Researcher: The target is molybdopterin-guanine dinucleotide biosynthesis protein B from Larsenimonas rhizosphaerae: MPHDSSPAPVVTLGISGFSNSGKTTLIEAMVSRMAGPSCIVVVIKHSHHHVVPFQPGSDSERFRSAGASDVLLSAANGLEQQGQWCPGVLPTLKELLNYAGKSAPDLVLLEGFKDVAGLPRLWLHRGNHLPSEQEEAYLARSLAVVTDYPALFPALTRLPLDNPDEVARWVQLWRAGFTSTNE

The starting nanobody, numbered sequentially, is: QVKLEESGGGSVQAGGSLRLSCAASGHLSNAIIMGWFRQVPGKEREGVARIQIDDGSTWYADSVRDRFTISQDNAKNTVYLQMNSLKLEDTAIYYCTLRLRDRGFPFIEYYVWGQGTQVTVSS

A model of the two together, with the target as the first chain:
């Protein structure tokens, strides 16, 4: 087991942004770089829509193929977890985090969940346009902006949307700060 | 410091039963889930059964559903895993686990792992 048997942190990190900001693609690339014997990753995604489970090319399939130990998809009509569809199961975030524990993850990535209080997150901004007041409010509560136009955000920590290796490395360094010396 | 003490492992013939116990000690006010994972050498660890400490709700892996039962004695901070109708594929090291939530930051949780106990099922 490359994973240390001592008490080790399990960190939950949000990957948030508006529609079409590239959240799914970034998460897929991050998982492919981070998941392995030394870092067990679970992905949680919420959809306000009904979904047809197990479609080829689905976000769940992409995350699992990238190396996620489990993918929890909470949709308006049910829950997908551990490769199973549970119609009508509509869990709270607390319940989703408990379900993620089945894999004993080192890292839980939440796609979306932009309104969850206290959730550490990265905010994705794609394109050369100024953020709205609503987006500014989300940015103010985020660890960093992941963007293809960093000049728009001179006062923020900026990560390259087009370089997922750098984003993954940053996240690994960030979560290492929650060792026994963090308080 | 939190410690887990496991007992009840061993060898049994297929079709037989074993009961595992795990007692938690130390500062447990932020403990949320207790349960078991198992691992066959060379394979990924697998969740077997867990129980939420606050409401007693349980979860079981499909491979053990209807054969294994998890229960708790909150007065003793102990959980039990009753394993019935054991099969060759149940052979593994069984680790008791406890999940605790960080007191100051709820998006950090910690696992405490027991040392593991061998369960061997023979034909």
């Amino acid at each position: 087991m490359p994973h240390d048997s001592s008490p080790a942190p399990v960190v939950t990190l949000g990957i948030s942004g508006f529609s079409n900001s590239g959240k799914t693609t970034l998460i897929e690339a991050m998982v492919s770089r981070m998941a392995g014997p030394s870092c067990i990753v679970v992905v949680i995604k919420h959809s306000h829509h009904h979904v047809v489970p197990f479609q080829p090319g689905s976000d769940s399939e992409r995350f699992r193929s990238a190396g996620a130990s489990d993918v929890l998809l909470s949709a308006a009509n049910g829950l997908e977890q551990q490769g199973q569809w549970c119609p009508g199961v509509l869990p709270t975030l607390k319940e989703l985090l408990n379900y993620a524990g089945k894999s004993a993850p080192d890292l839980v990535l939440l796609e979306g969940f932009k309104d969850v209080a206290g959730l550490p997150r990265l905010w994705l901004h794609r394109g050369n346009h100024l953020p709205s007041e609503q987006e500014e409010a989300y940015l103010a509560r985020s660890l960093a902006v992941v963007t293809d136009y960093p000049a728009l955000f001179p006062a923020l920590t900026r990560l390259p949307l087009d370089n997922p290796d750098e984003v993954a490395r940053w996240v690994q360094l960030w979560r290492a700060g929650f060792t026994s010396t963090n308080e | 410091q939190v410690k887990l003490e496991e007992s009840g492992g061993g060898s049994v013939q297929a079709g037989g039963s074993l009961r595992l116990s795990c007692a938690a000690s130390g500062h447990l006010s932020n403990a949320i889930i207790m349960g078991w994972f198992r691992q066959v050498p060379g394979k990924e660890r697998e969740g077997v059964a867990r129980i939420q400490i606050d409401d007693g709700s349980t979860w079981y892996a499909d491979s053990v559903r209807d054969r294994f039962t998890i229960s708790q004695d909150n007065a003793k901070n102990t959980v039990y895993l009753q394993m019935n109708s054991l099969k060759l594929e149940d052979t593994a090291i069984y680790y008791c686990t406890l999940r605790l939530r960080d007191r100051g930051f709820p998006f950090i949780e910690y696992y405490v792992w027991g040392q593991g106990t061998q369960v061997t099922v023979s034909s």

Modeller: Every structure and binding effect here is inferred by computation, not measured.

Researcher: Give me a call on the binder mutant Arg99→Gln/Phe105→Ile/Phe107→Thr/Ile108→Val: keep, cut, or indifferent?

Modeller: Cut; predicted binding worsens. In the parent's CDR3, Phe105, Phe107 and Ile108 cover a largely nonpolar target patch including Leu119, Pro120 and Phe178. Shrinking all three probably buries less of it, though the mutant has no reliable pose to inspect.

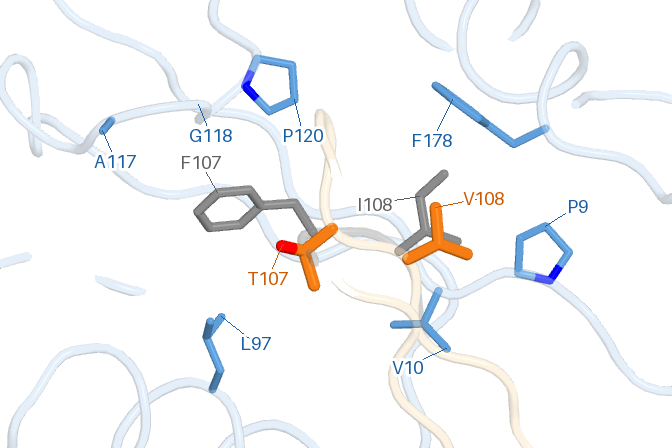
Phe107→Thr/Ile108→Val overlaid on the parent's pose near target Pro120 and Phe178, with old side chains gray, new ones orange and target residues blue. Only one of the repeated predictions is pictured each time, with dashes for its possible hydrogen bonds; the text goes by what most predictions agree on, which may be fewer bonds.

Researcher: Quick sanity check on Ile32→Phe/Asp54→Glu/Trp59→Phe/Phe105→Trp: gain, loss, or wash?

Modeller: A predicted loss, with no clear docking. The parent's CDR2 sets Asp54 in a salt bridge with target Lys94 and Trp59 against target Lys102. The substitutions preserve chemical character but alter size, which may spoil the fit.

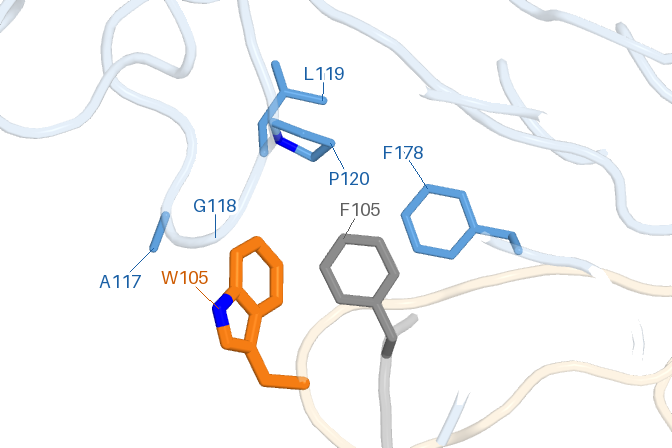
Phe105→Trp overlaid near target Pro120 and Phe178.

Researcher: Is binding better after Arg99→Asn/Glu109→Phe, or not?

Modeller: Not. It's predicted to be worse, and the placement is uncertain. The parent's Arg99 grazes target Leu97 and Gly101, while Glu109 hydrogen-bonds to target Val10, backbone to backbone. Phenylalanine could keep that bond, so the contacts offer little explanation.

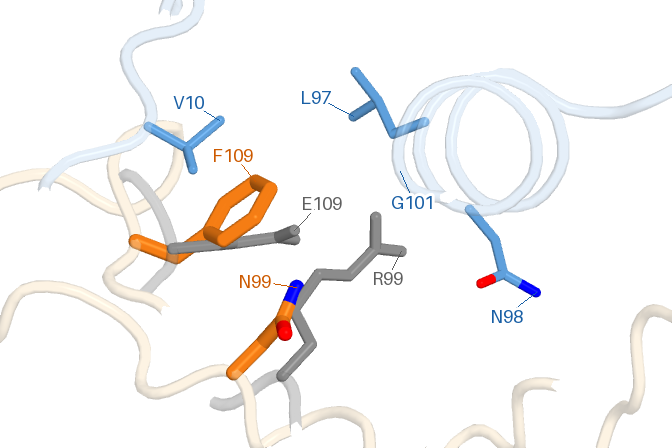
Glu109→Phe/Arg99→Asn near target Val10 and Asn98.

Researcher: Keep or cut Phe105→Trp/Phe107→Pro/Glu109→Gln/Tyr111→Phe?

Modeller: Cut; modelled binding worsens, and no convincing complex emerges. The parent's Phe107 pairs its backbone with target Thr12. Proline lacks an amide hydrogen and restricts the backbone, making it a plausible culprit among the four.

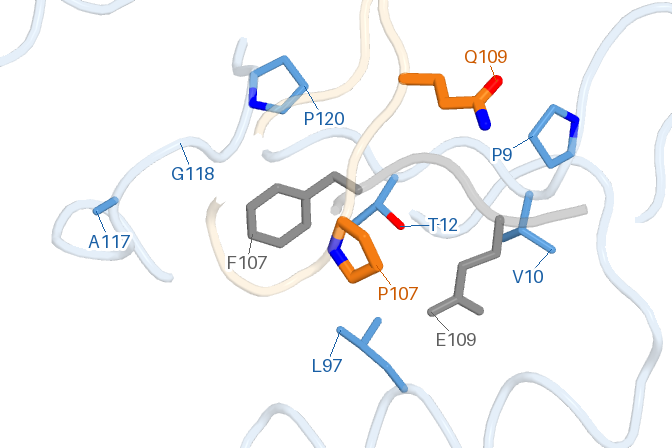
Phe107→Pro/Glu109→Gln near target Val10 and Thr12.

Researcher: Phe105→Ile/Ile108→Thr/Tyr110→Ile/Tyr111→Arg: gain, loss, or wash?

Modeller: A computed loss, without a dependable pose. The parent's Ile108 and Tyr110 rest on target Pro9, and Tyr111 on target Val10. Polar threonine and charged arginine may suit that nonpolar strand poorly.

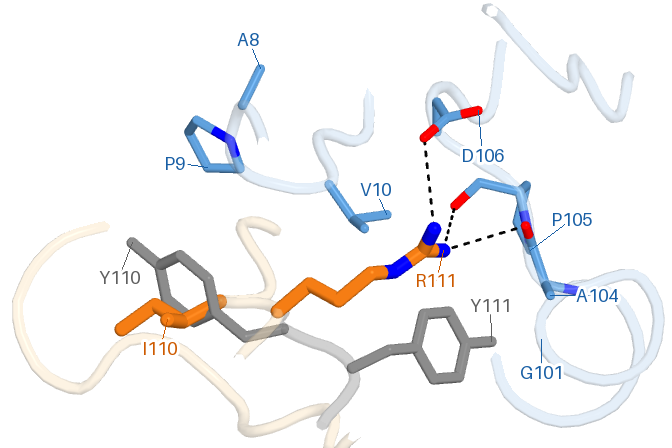
Tyr111→Arg/Tyr110→Ile near target Pro9 and Val10.

Researcher: Does Arg99→Tyr/Tyr110→Trp improve binding?

Modeller: No, it's expected to weaken. Bulky rings might crowd the target's helix near Leu97 or its strand at Pro9, where the old side chains sit, but the new arrangement is unresolved.

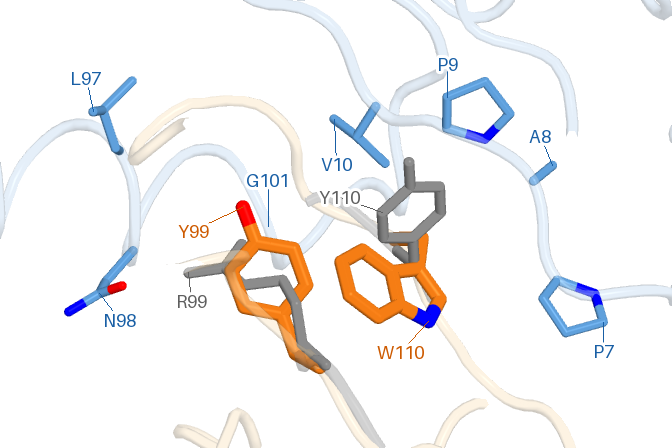
Tyr110→Trp/Arg99→Tyr overlaid near target Pro9 and Leu97.

Researcher: Your call on Phe105→Ile/Tyr110→Leu?

Modeller: Indifferent; predicted binding is about flat, so the parent stays. Ile105 retains target Phe178 but loses Pro120, while Leu110 touches target Pro9, Thr179 and Ser180. The binder shifts, trading Asp54's salt bridge to target Lys94 for one from Arg50 to target Asp106. Gains and losses may cancel.

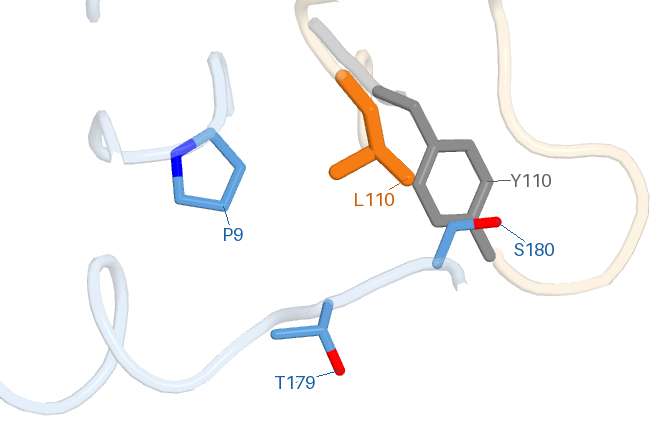
Tyr110→Leu near target Pro9, Thr179 and Ser180, with the parent overlaid on the new pose.

Researcher: Quick check on Arg50→Trp/Arg99→Glu/Tyr111→Asp/Val112→Leu?

Modeller: A predicted loss, with no trustworthy placement. Aspartate removes the ring lying against target Val10, and burying a charge there is probably costly, though the other substitutions may contribute.

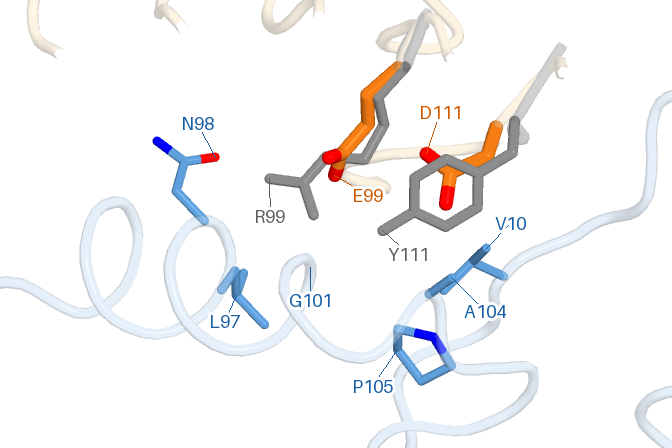
Tyr111→Asp/Arg99→Glu overlaid near target Val10 and Leu97.

Researcher: Is binding better after Arg50→Trp/Leu100→Tyr/Phe105→Asn/Tyr111→Phe?

Modeller: Far better in the prediction, and this becomes the parent. Trp50 lies against target Gly101 and Lys102, where arginine only brushes the lysine. Tyr100 reaches target Pro7, which leucine does not hold. Phe111 keeps target Val10, adds Ala104 and pairs its backbone with Ala8.

This aromatic packing seems to outweigh losing Asp54's salt bridge and most contact at binder position 105. No substitution earns sole credit, and Trp50 and Phe111 each appear in an earlier losing mutant.

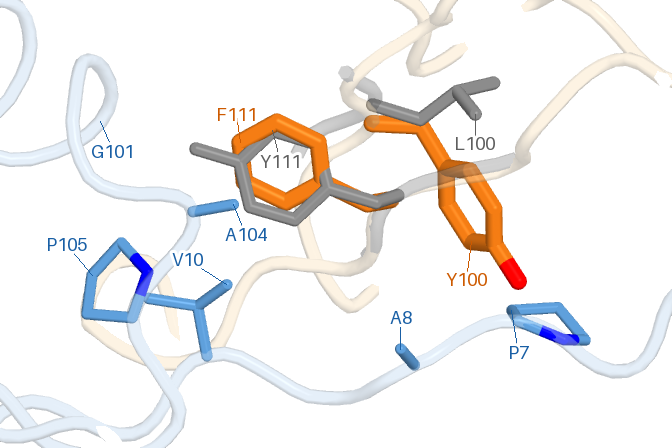
Tyr111→Phe/Leu100→Tyr near target Pro7, Ala8, Val10 and Ala104.

Researcher: Trp50→Arg/Tyr100→Leu/Gly104→Arg/Phe111→Tyr: keep, cut, or indifferent?

Modeller: Cut; predicted binding worsens sharply. The binder moves, with Arg50 and Tyr111 engaging target Asp106, while Leu100 and Arg104 find no steady partner. The backbone bond to target Ala8 and the tryptophan packing disappear, and the new polar contacts apparently cannot compensate.

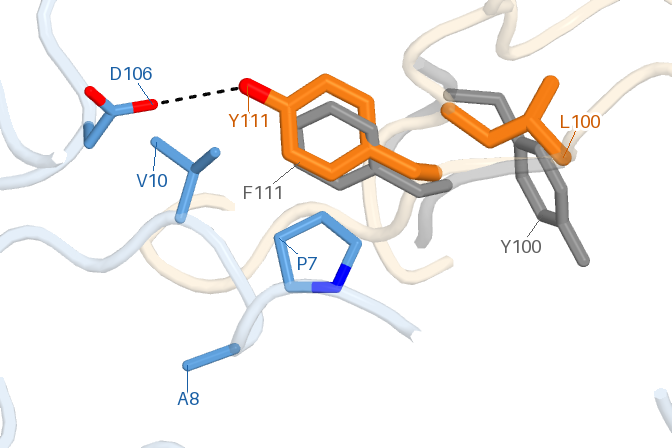
Phe111→Tyr/Tyr100→Leu near target Pro7, Val10 and Asp106, with the parent overlaid on the new pose.

Researcher: Gain, loss, or wash for Arg99→Ile/Asn105→Ile/Phe107→Arg/Tyr110→Trp?

Modeller: A large computed loss, leaving no credible pose. The parent's Phe107 nestles among target Leu93, Leu97, Val116 and Leu119, probably a poor home for arginine's charge. Isoleucine also cannot reproduce Arg99's side-chain hydrogen bond to target Asn98.

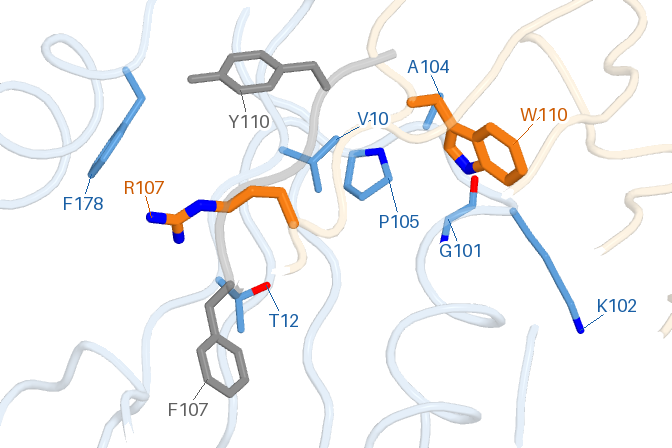
Phe107→Arg/Tyr110→Trp overlaid, with target Val10, Thr12 and Phe178.

Researcher: Is Tyr100→Glu/Phe111→Ser better, or not?

Modeller: Not. It's predicted to be far worse, with the docking unclear. The binder loses its rings against target Pro7, Val10 and Ala104, suggesting that at least one is important for covering that nonpolar surface.

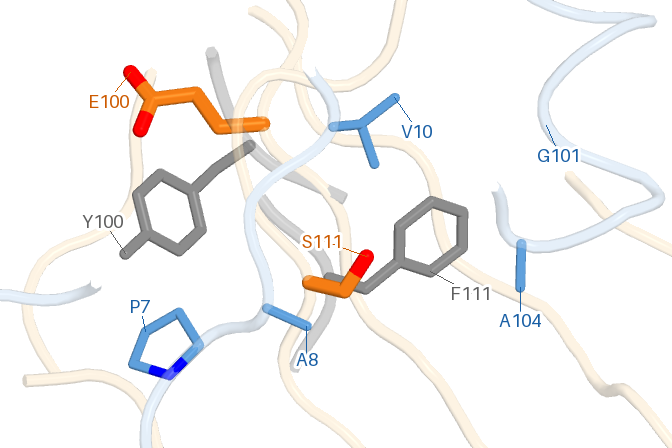
Phe111→Ser/Tyr100→Glu overlaid near target Pro7, Val10 and Ala104.

Researcher: Give me a call on Asp54→Asn/Trp59→Tyr/Glu109→Tyr/Tyr110→Asp.

Modeller: Cut; modelled binding falls steeply, and no firm pose remains. The parent's Tyr110 covers target Pro7 and Pro9 and hydrogen-bonds to target Phe178's backbone. Aromatic faces suit proline rings, so aspartate is a likely, though unisolated, cause.

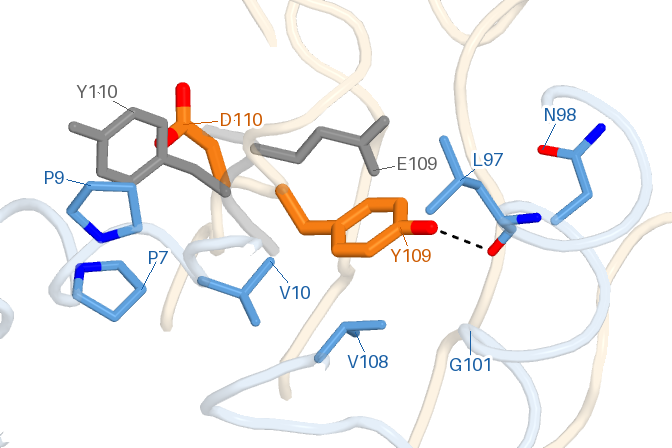
Glu109→Tyr/Tyr110→Asp near target Pro7, Pro9 and Val10.

Researcher: Sanity check on Ser57→Ile/Trp59→Asp: gain, loss, or wash?

Modeller: A predicted gain, giving a new parent. Asp59 preserves tryptophan's contact with target Lys102 and adds a salt bridge, although Trp50 slips off target Gly101. Neither residue at binder position 57 steadily touches the target, so charge pairing is the likelier explanation.

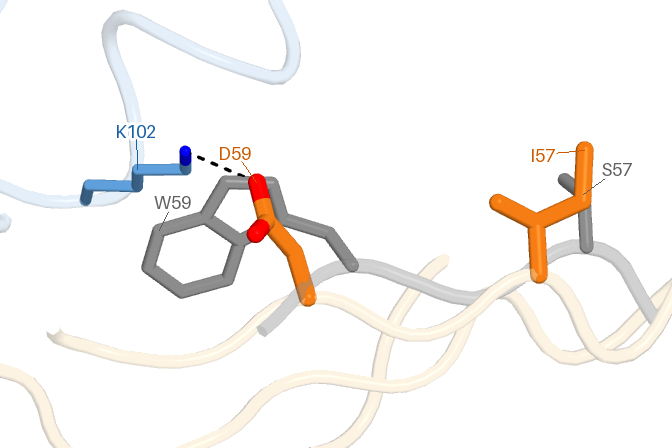
Trp59→Asp/Ser57→Ile with target Lys102.

Researcher: Is binding better after Ile33→Arg/Arg99→His/Arg101→Gly/Glu109→Ser?

Modeller: Better, yes, as modelled, and all four carry forward. In CDR1, Arg33 replaces isoleucine's packing against target Asn98 with a hydrogen bond to its backbone. His99 gives up arginine's bonds to that residue, but binder Ile32 now leans on it. Ser109 preserves the backbone pairing with target Val10, and binder position 101 still makes no steady contact. CDR1 may hold this helix more favorably, but individual effects cannot be separated.

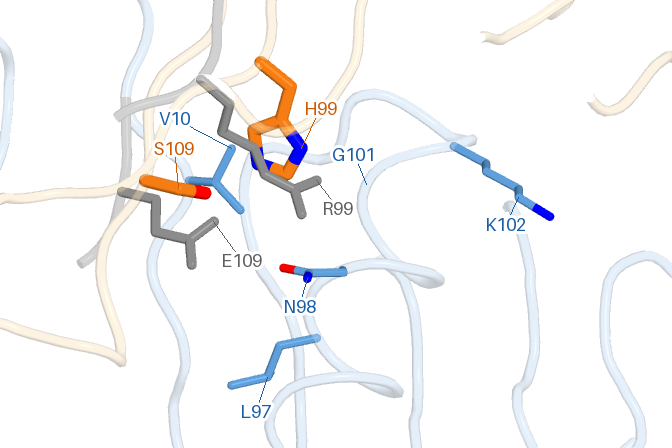
Glu109→Ser/Arg99→His near target Val10, Asn98 and Gly101.

Researcher: Keep or cut Tyr100→Ile/Phe107→Tyr/Tyr110→Phe/Phe111→Trp?

Modeller: Cut; predicted binding is far worse. The three swapped rings retain their contacts, and Tyr107 adds a hydrogen bond to target Ala117's backbone. Binder position 100 loses its slight touch on target Pro7, Ile32 leaves target Asn98, and Asp62 loses its bond to target Gln84. These modest changes don't readily explain so large a drop.

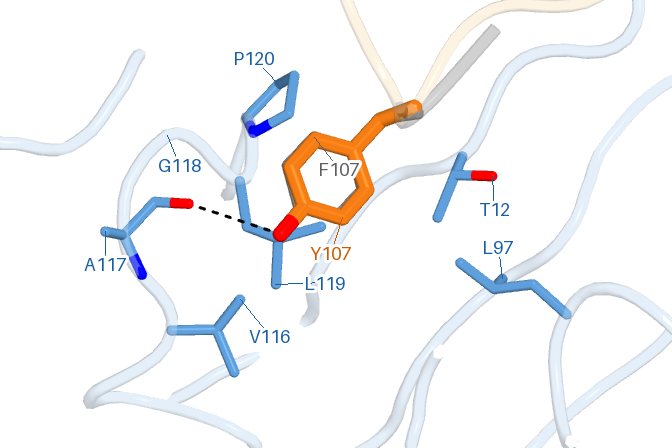
Phe107→Tyr near target Thr12, Leu97, Ala117 and Leu119.

Researcher: Which design is best overall?

Modeller: The one combining Ile33→Arg/Arg50→Trp/Ser57→Ile/Trp59→Asp/Arg99→His/Leu100→Tyr/Arg101→Gly/Phe105→Asn/Glu109→Ser/Tyr111→Phe. It has a confidently modelled interface and far better predicted binding than the start: QVKLEESGGGSVQAGGSLRLSCAASGHLSNAIRMGWFRQVPGKEREGVAWIQIDDGITDYADSVRDRFTISQDNAKNTVYLQMNSLKLEDTAIYYCTLHYGDRGNPFISYFVWGQGTQVTVSS

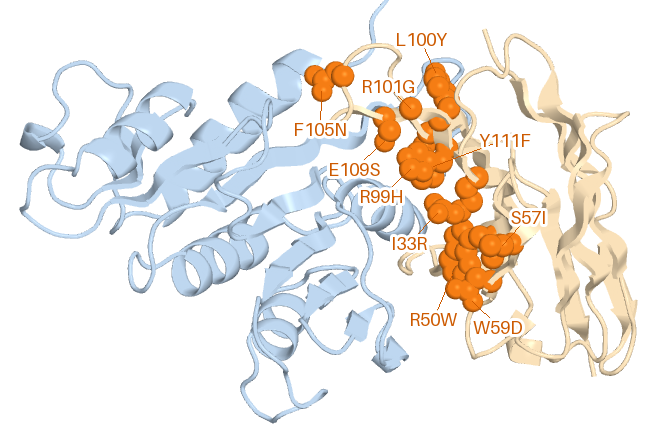
The whole final complex, target pale blue and binder pale orange, with substituted side chains as orange spheres.

Researcher: What does this target want from a binder?

Modeller: The predictions favor a CDR3 whose backbone at 107, 109 and 111 pairs with target Thr12, Val10 and Ala8. Serine suffices at 109, while rings cover the nonpolar surfaces: Phe107 by target Leu97 and Leu119, Tyr110 on target Pro7 and Pro9, and Phe111 between target Val10 and Ala104. Along the helix, they favor Trp50's broad ring and Asp59's negative charge at target Lys102, and a hydrogen-bond donor, Arg33, at target Asn98.

They disfavor mutants with proline at 107, or charged or small polar residues at 107, 110 or 111, and even aromatic swaps there are risky. Since every mutant combines substitutions, these single-position preferences remain inferences.